# Mutational analysis of a minibinder against an ankyrin repeat protein

The target is an ankyrin repeat domain-containing protein from Gammaproteobacteria.

Target sequence: MKKDKVKVTEEVLSDEKIKRFLDYRPYDQSSVDHHILLTAYRGLNESDFEKFIGFFQAENLDISAANKNGKTLLELAQQHNASEAYVNILQQAGS

Starting minibinder: SEEERRRYLEERARKYFEEIENFDEEQLRELLALLEEILEEEPVDEVPPPPNEDVRRVYRNIILEEHVKLSPEEFKEFIEILMEMIRRRLQ

Folding the sequences together gives this model.
Amino acid sequence: MKKDKVKVTEEVLSDEKIKRFLDYRPYDQSSVDHHILLTAYRGLNESDFEKFIGFFQAENLDISAANKNGKTLLELAQQHNASEAYVNILQQAGS
Amino acid sequence: SEEERRRYLEERARKYFEEIENFDEEQLRELLALLEEILEEEPVDEVPPPPNEDVRRVYRNIILEEHVKLSPEEFKEFIEILMEMIRRRLQ
Repeated sequence: MKKDKVKVTEEVLSDEKIKRFLDYRPYDQSSVDHHILLTAYRGLNESDFEKFIGFFQAENLDISAANKNGKTLLELAQQHNASEAYVNILQQAGS
Repeated sequence: SEEERRRYLEERARKYFEEIENFDEEQLRELLALLEEILEEEPVDEVPPPPNEDVRRVYRNIILEEHVKLSPEEFKEFIEILMEMIRRRLQ
């Protein structure tokens, strides 16, 4: 894998851009908190995701929000070792 | 006009399609799956691990720049156009 220069040009996301993920809305308008979390999980690196969770909870959004099948983001992400840092963030915030 | 709107959305989609010029097939399929999930309203019982960093950056920028600027209908059409461009490259 080519890793050189990966961090040289990576843009540092401002708090404002991280907070924009809170404005995401699924088309069916159901499980909104879950889809906001899922979109951030997919779009933010680990450190930005940690900041995002702080903003998410400050807005009184539900970190344990389930999708229509009753699954939380934590439950879904726990299935993958590659998601370990995100899982730790979710577990600490949900405690 | 509607033709002008379509052309505008195509131009916006082309910007991202050019950014992914050097993506391999796995990265293209990963991005395509993320875009498909934006349009699908059914919950998933499994989420993949976080995407490849280059795929994540493109996805993130689509969310941050296009979802905010486009109406819901324009955003849907933009996503559909970009997905078609990717599918054609995969075939």

All structures and binding outcomes described here come from computation rather than measurement.

## The helical face and its flanking loop

Introduced into the binder, K76N gives a predicted affinity far below that of the starting design, which serves as the reference. Lys76, in helix 4, forms a backbone hydrogen bond with target Tyr27, and the shorter asparagine still hydrogen-bonds to that residue and packs against it. The contacts do not explain so large a loss, although lysine's reach or charge may matter.

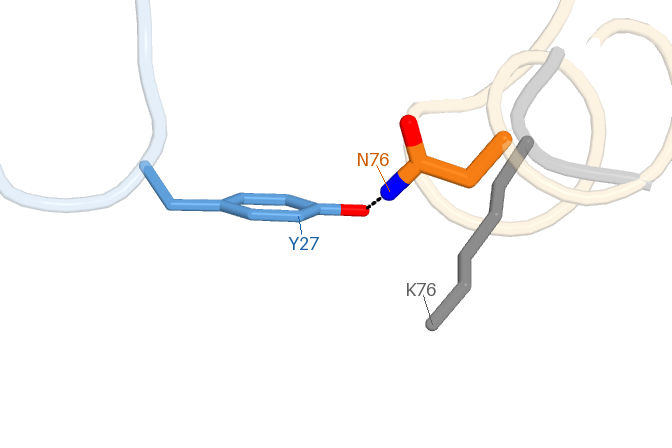
K76N beside target Tyr27, with the old side chain in gray, the new one in orange and the target in blue. Only one of the repeated predictions is pictured each time, with dashes for its possible hydrogen bonds; the discussion ignores those that don't recur across predictions.

The predicted outcome for L39I, P48F, Y59L and H67M together, compared with the reference, is a loss. Binder positions 39, 48 and 67 keep their contacts, but in helix 3 Leu59 reaches only target Arg42, where tyrosine also covered Thr39 and Gly43. Binder Leu34 and Lys76 lose their links to target Arg42 and Tyr27, respectively. Reduced coverage at 59 is a plausible cause, though it is not isolated.

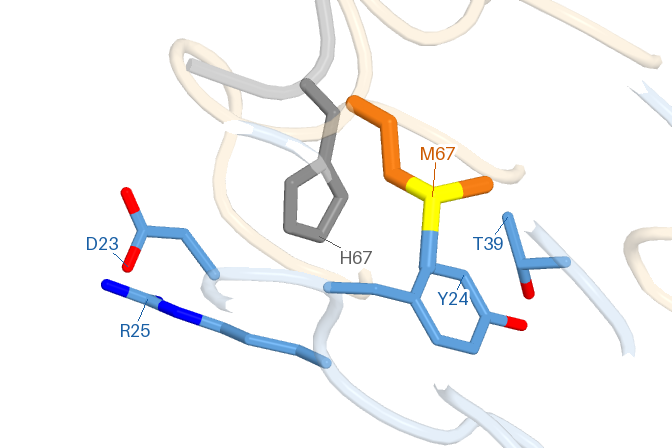
H67M with target Asp23, Tyr24, Arg25 and Thr39.

The R60Y variant shows greatly reduced binding in the model. Tyrosine lies against the same target residues as this helix 3 arginine did: Leu13, Phe21 and Gly43. With those partners unchanged, the loss may reflect the removal of a positive charge or of a long, flexible side chain.

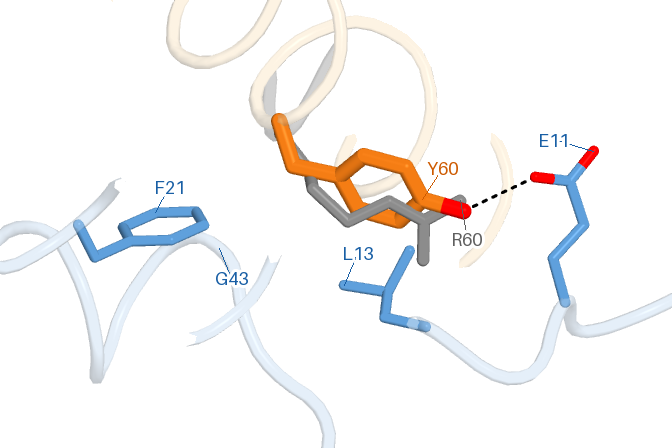
R60Y with target Glu11, Leu13, Phe21 and Gly43.

Combining P48S, R60F, I63V and E65K severely compromises predicted affinity. No reliable complex emerges, so only the old contacts can be read. The mutations again replace Arg60, shorten Ile63 where it rests on target Phe21, Tyr24 and Thr39, and reverse the charge that pairs Glu65 with target Arg20. Any of these could contribute, as could the loss of the rigid loop proline.

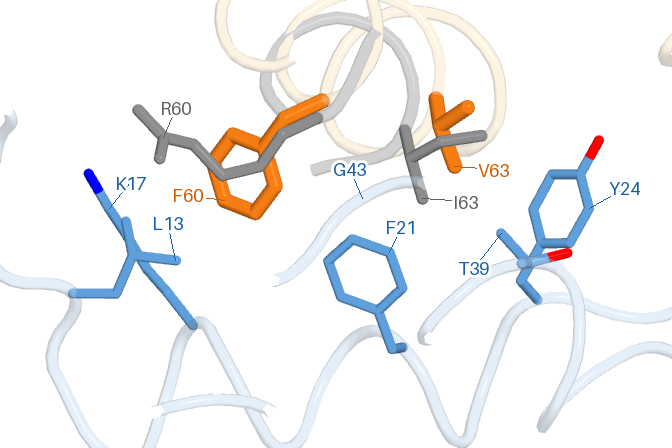
R60F and I63V with target Leu13, Lys17, Phe21, Tyr24, Thr39 and Gly43.

For E46L, Y59E, R60I and I63Y, the computed outcome is a large loss. The binder's placement becomes uncertain. Its loop residue Glu46 only grazed the target, whereas the other three formed adjoining contacts around target Phe21, Thr39 and Gly43, so disruption of that helix 3 surface is the likelier explanation.

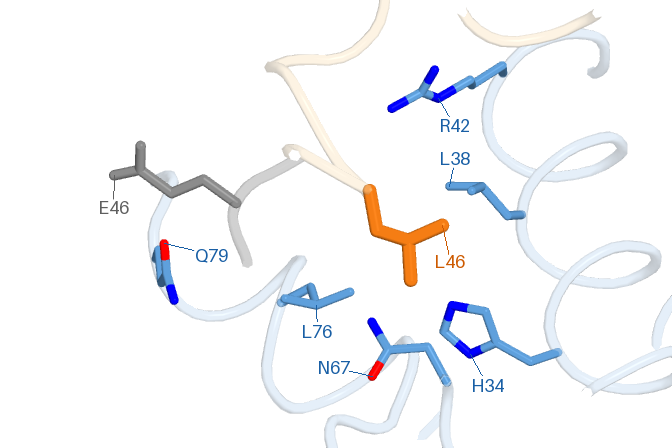
E46L, laid onto the reference pose, with target His34, Leu38, Arg42, Asn67, Leu76 and Gln79.

The variant carrying V47Q, Y59Q, L64E and F75Y is predicted to bind far more weakly. It too lacks a dependable docking position. Binder Val47 had rested on target Tyr41 and Leu76, and Leu64 on Lys17, Arg20 and Phe21. Polar replacements at these sites and at Tyr59 probably sacrifice hydrophobic packing.

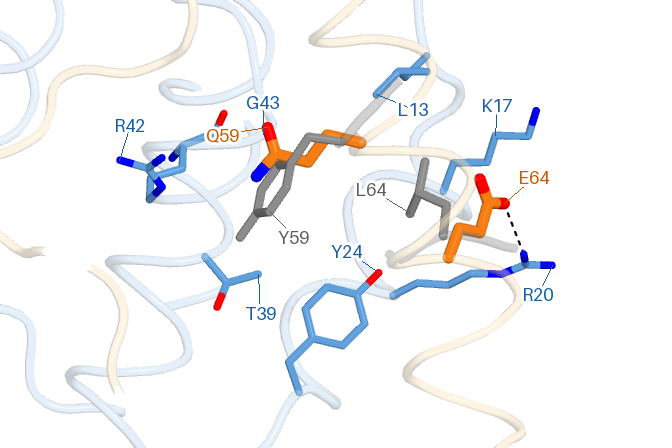
L64E and Y59Q with target Leu13, Lys17, Arg20, Tyr24, Thr39, Arg42 and Gly43.

## Around target Arg42, Asp28 and Arg20

Introduced together, L34F, E37W, P50F and R56F sharply lower modelled affinity. In helix 2, Trp37 exchanges a salt bridge with target Arg42 for packing, while Phe34 loses hold of that arginine. The binder shifts: Phe50 leaves target Tyr41, Ser83 and Tyr86, and Phe56 leaves Gly43, Leu44 and Asn45, both ending up near the target's N-terminus. The added aromatic bulk may not fit the original arrangement.

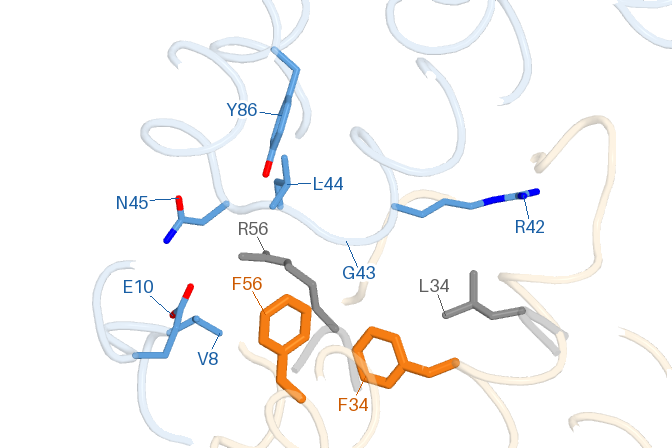
R56F and L34F with target Val8, Glu10, Arg42, Gly43, Leu44, Asn45 and Tyr86.

The predicted outcome for E41K, set against the reference, is a wash. This loop glutamate lay unfavorably close to the like charge of target Asp28, but also hydrogen-bonded to its backbone and touched Tyr27. Lysine simply packs against Asp28. Relief of repulsion may be offset by the lost contacts, and the mutation is not kept.

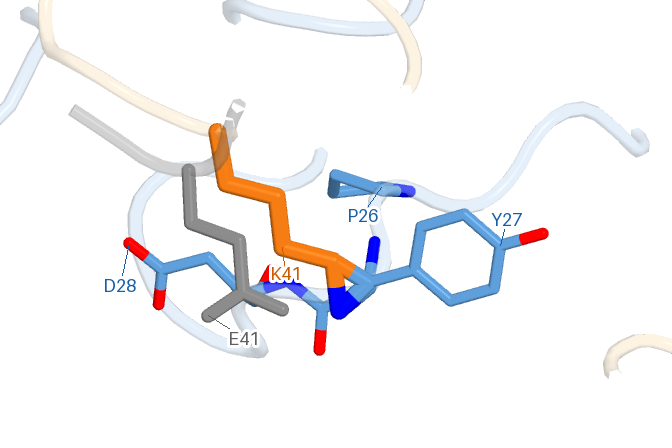
E41K with target Pro26, Tyr27 and Asp28.

The V68H variant shows improved binding to the target in the prediction. Valine in helix 3 scarcely reached target Arg20, whereas the larger histidine ring packs against it. Elsewhere, binder Arg56 gains a hydrogen bond to target Tyr86 while releasing Leu44, Leu64 reaches target Leu13, and Glu65 adds a salt bridge to target Lys17. The extra reach appears to help seat the helix, and this variant becomes the reference.

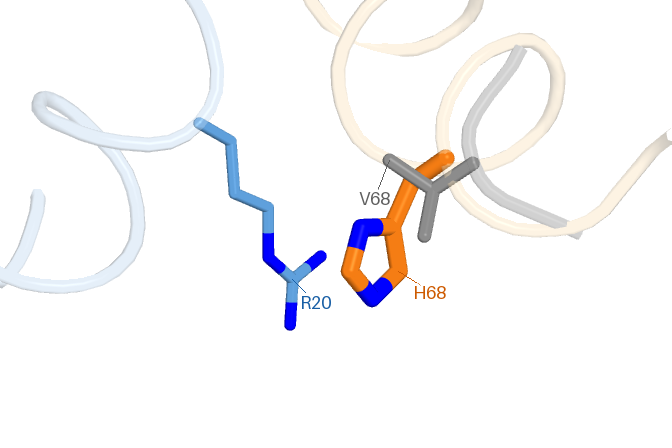
V68H beside target Arg20.

Added to this reference, E37Y, D45E, P48G and L64I improve predicted affinity. Tyr37 gives up the salt bridge to target Arg42 but hydrogen-bonds to His35 and packs on both His35 and Leu38, a role suited to a ring bearing a hydroxyl. In the loop, Glu45 touches target Asn69 without the earlier hydrogen bond, and Gly48 makes little contact. Its flexibility may help binder Pro50 and Pro51 settle on target Tyr41 and Arg42. Ile64 stays against target Leu13, Lys17 and Phe21, retaining the backbone hydrogen bond to Arg20. No single mutation can be credited, and all four are carried forward in the new reference.

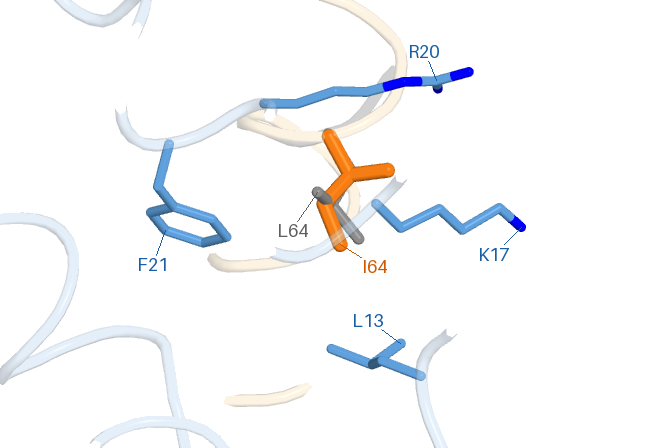
L64I with target Leu13, Lys17, Arg20 and Phe21.

## Helices 3 and 4 and their surroundings

For M83V, the computed outcome is essentially no change. Neither side chain at this helix 4 position contacts the target consistently, which probably explains the indifference. The reference keeps its methionine.

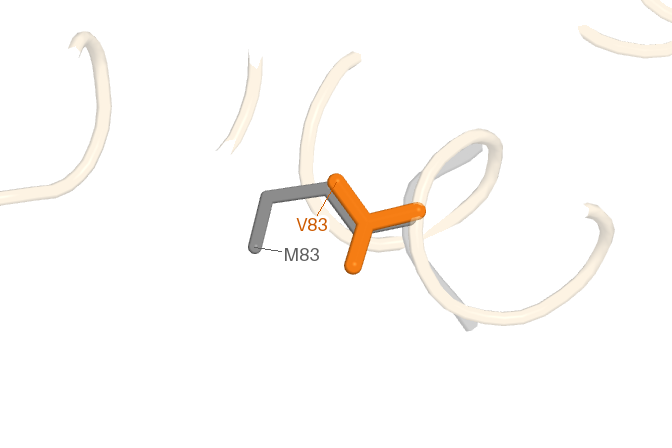
M83V, with no target residue near enough to be drawn.

The variant combining E40L, E45K, R57F and R60P shows much weaker predicted binding. The model cannot place it with confidence. Binder Arg57 had no stable contact, and Glu40 and Glu45 lay by target Asp28 and Asn69. Pro60 is the main suspect, since it removes the arginine from target Leu13 and Gly43 and is liable to distort helix 3.

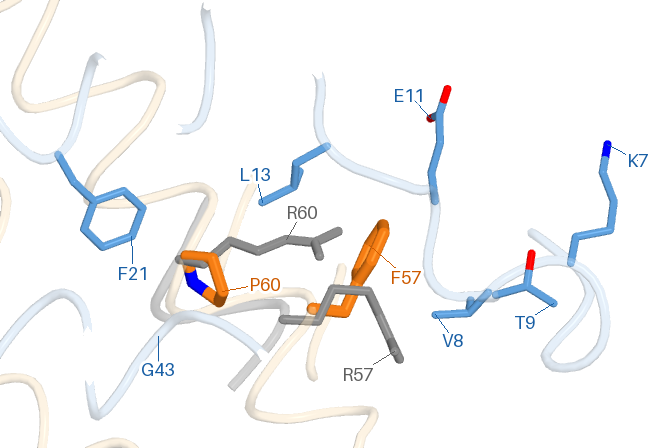
R60P and R57F with target Lys7, Val8, Thr9, Glu11, Leu13, Phe21 and Gly43.

Together, R56H, I64R, H68F and K76R leave predicted affinity badly compromised. No credible bound arrangement is found. Histidine probably cannot span the distance that binder Arg56 covered, from target Arg42 through Asn45 to Tyr86. Arg64 also brings a positive charge toward target Lys17 and Arg20, although the individual effects cannot be separated.

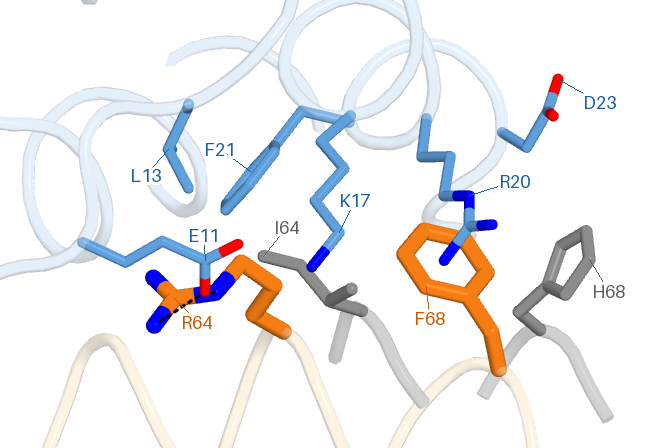
I64R and H68F with target Glu11, Leu13, Lys17, Arg20, Phe21 and Asp23.

The modelled outcome for L34Y, I63F, I64L and F75W is a large loss against the reference. Phe63 and Leu64 retain their target partners, and Trp75 gains target Tyr24. However, the binder moves, Tyr34 has no lasting contact with target Arg42, and Tyr37 separates from target His35 and Leu38. New hydrogen bonds from binder Glu46 do not compensate. Leucine at 64 was present in earlier references, so the three enlarged aromatic side chains are the likelier cause.

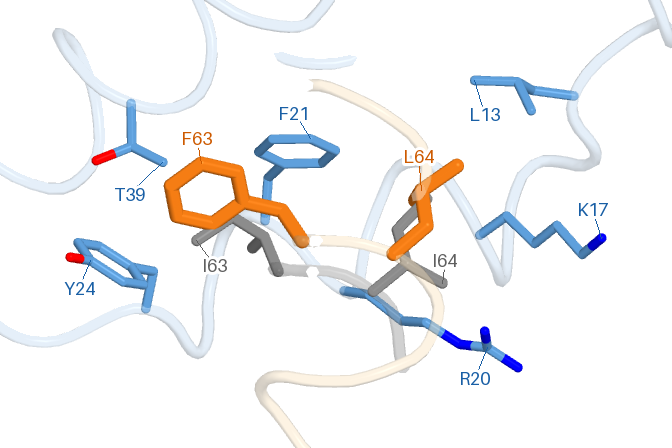
I64L and I63F with target Leu13, Lys17, Arg20, Phe21, Tyr24 and Thr39.

## The Asp28 edge and the Gly43 region

The E40R variant shows reduced binding in the prediction. The mutation removes a like-charge pairing between this binder loop and target Asp28, but arginine only brushes the aspartate and forms no salt bridge. Binder Arg60 also regains target Phe21, so the contacts offer no clear reason for the loss.

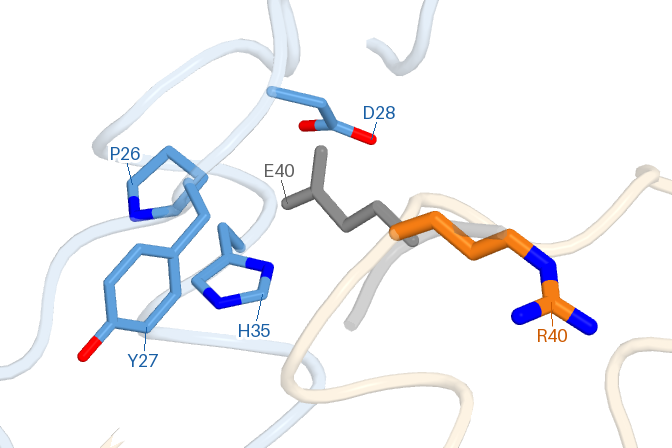
E40R with target Pro26, Tyr27, Asp28 and His35.

Introduced into the reference, P49V, R56Y, I64T and F75E greatly diminish computed affinity. The binding geometry is left unresolved. Binder Pro49 had rested on target His80, while Phe75 hardly met the target. Replacing Arg56 and putting a smaller, polar threonine against target Leu13 and Phe21 may weaken both ends of the helix 3 contact.

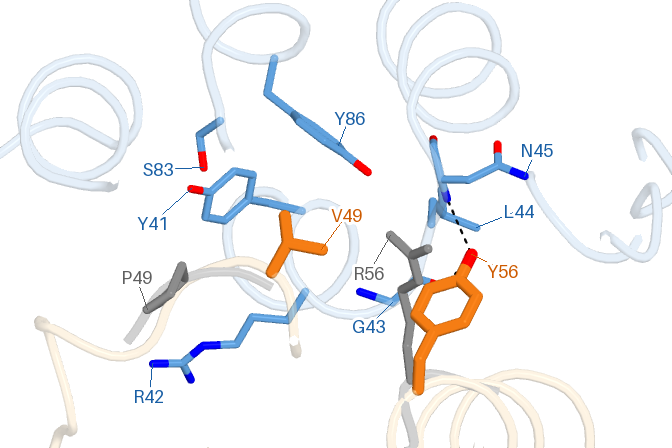
R56Y and P49V with target Tyr41, Arg42, Gly43, Leu44, Asn45, Ser83 and Tyr86.

For I38L, R56E, R57E and R60L, the predicted outcome is a large loss. Leu38 gains contact with target Tyr24, and Leu60 lies on Leu13 and Phe21, but Glu56 only skims the Arg42 to Asn45 stretch and makes no bond to Tyr86. The binder shifts, pulling its Pro49 and Pro50 away from target His80, Tyr41 and Tyr86. Losing three arginines from helix 3 plausibly costs both reach and favorable charge.

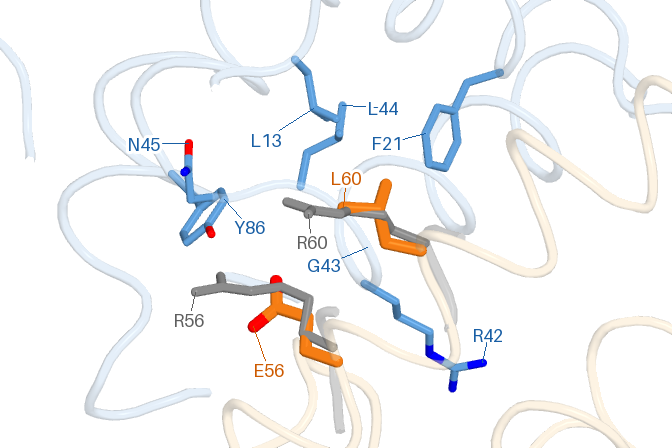
R56E and R60L with target Leu13, Phe21, Arg42, Gly43, Leu44, Asn45 and Tyr86.

## What the target asks of a binder

The best design carries E37Y, D45E, P48G, L64I and V68H. It has a confidently modelled interface and is predicted to bind far better than the starting design.

Best design: SEEERRRYLEERARKYFEEIENFDEEQLRELLALLEYILEEEPVEEVGPPPNEDVRRVYRNIIIEEHHKLSPEEFKEFIEILMEMIRRRLQ

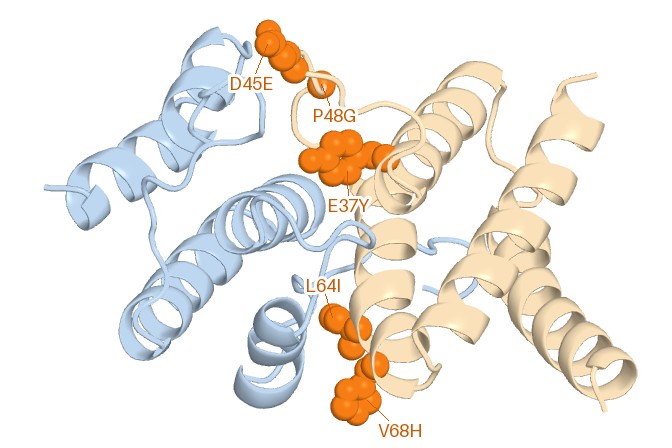
The whole complex, with the target in pale blue, the binder in pale orange and the side chains that differ from the start as orange spheres.

The predictions favor an interface centered on binder helix 3. Arginines at 56 and 60 flank target Gly43, Tyr59 covers target Arg42, and branched hydrophobic residues at 63 and 64 meet target Phe21 and its neighbors. Glu65 pairs with target Lys17 and Arg20, and histidine is preferred to valine at 68 for reaching Arg20.

Around this helix, the models favor Lys76 beside target Tyr27, Leu34 on target Arg42, and loop prolines 49 to 51 against target His80, Tyr41, Tyr86 and Arg42. Tyr37, reaching target His35 and Leu38, is supported only as part of a group of mutations.

The clearest changes to avoid are tyrosine at 60, asparagine at 76 and arginine at 40, each predicted to weaken binding on its own. Combined mutations also argue, less directly, against replacing Arg56 or Tyr59, placing polar residues at 64, or adding aromatic bulk at 34 and 63. Reversing a binder charge near target Asp28 brings no predicted gain at either position tried.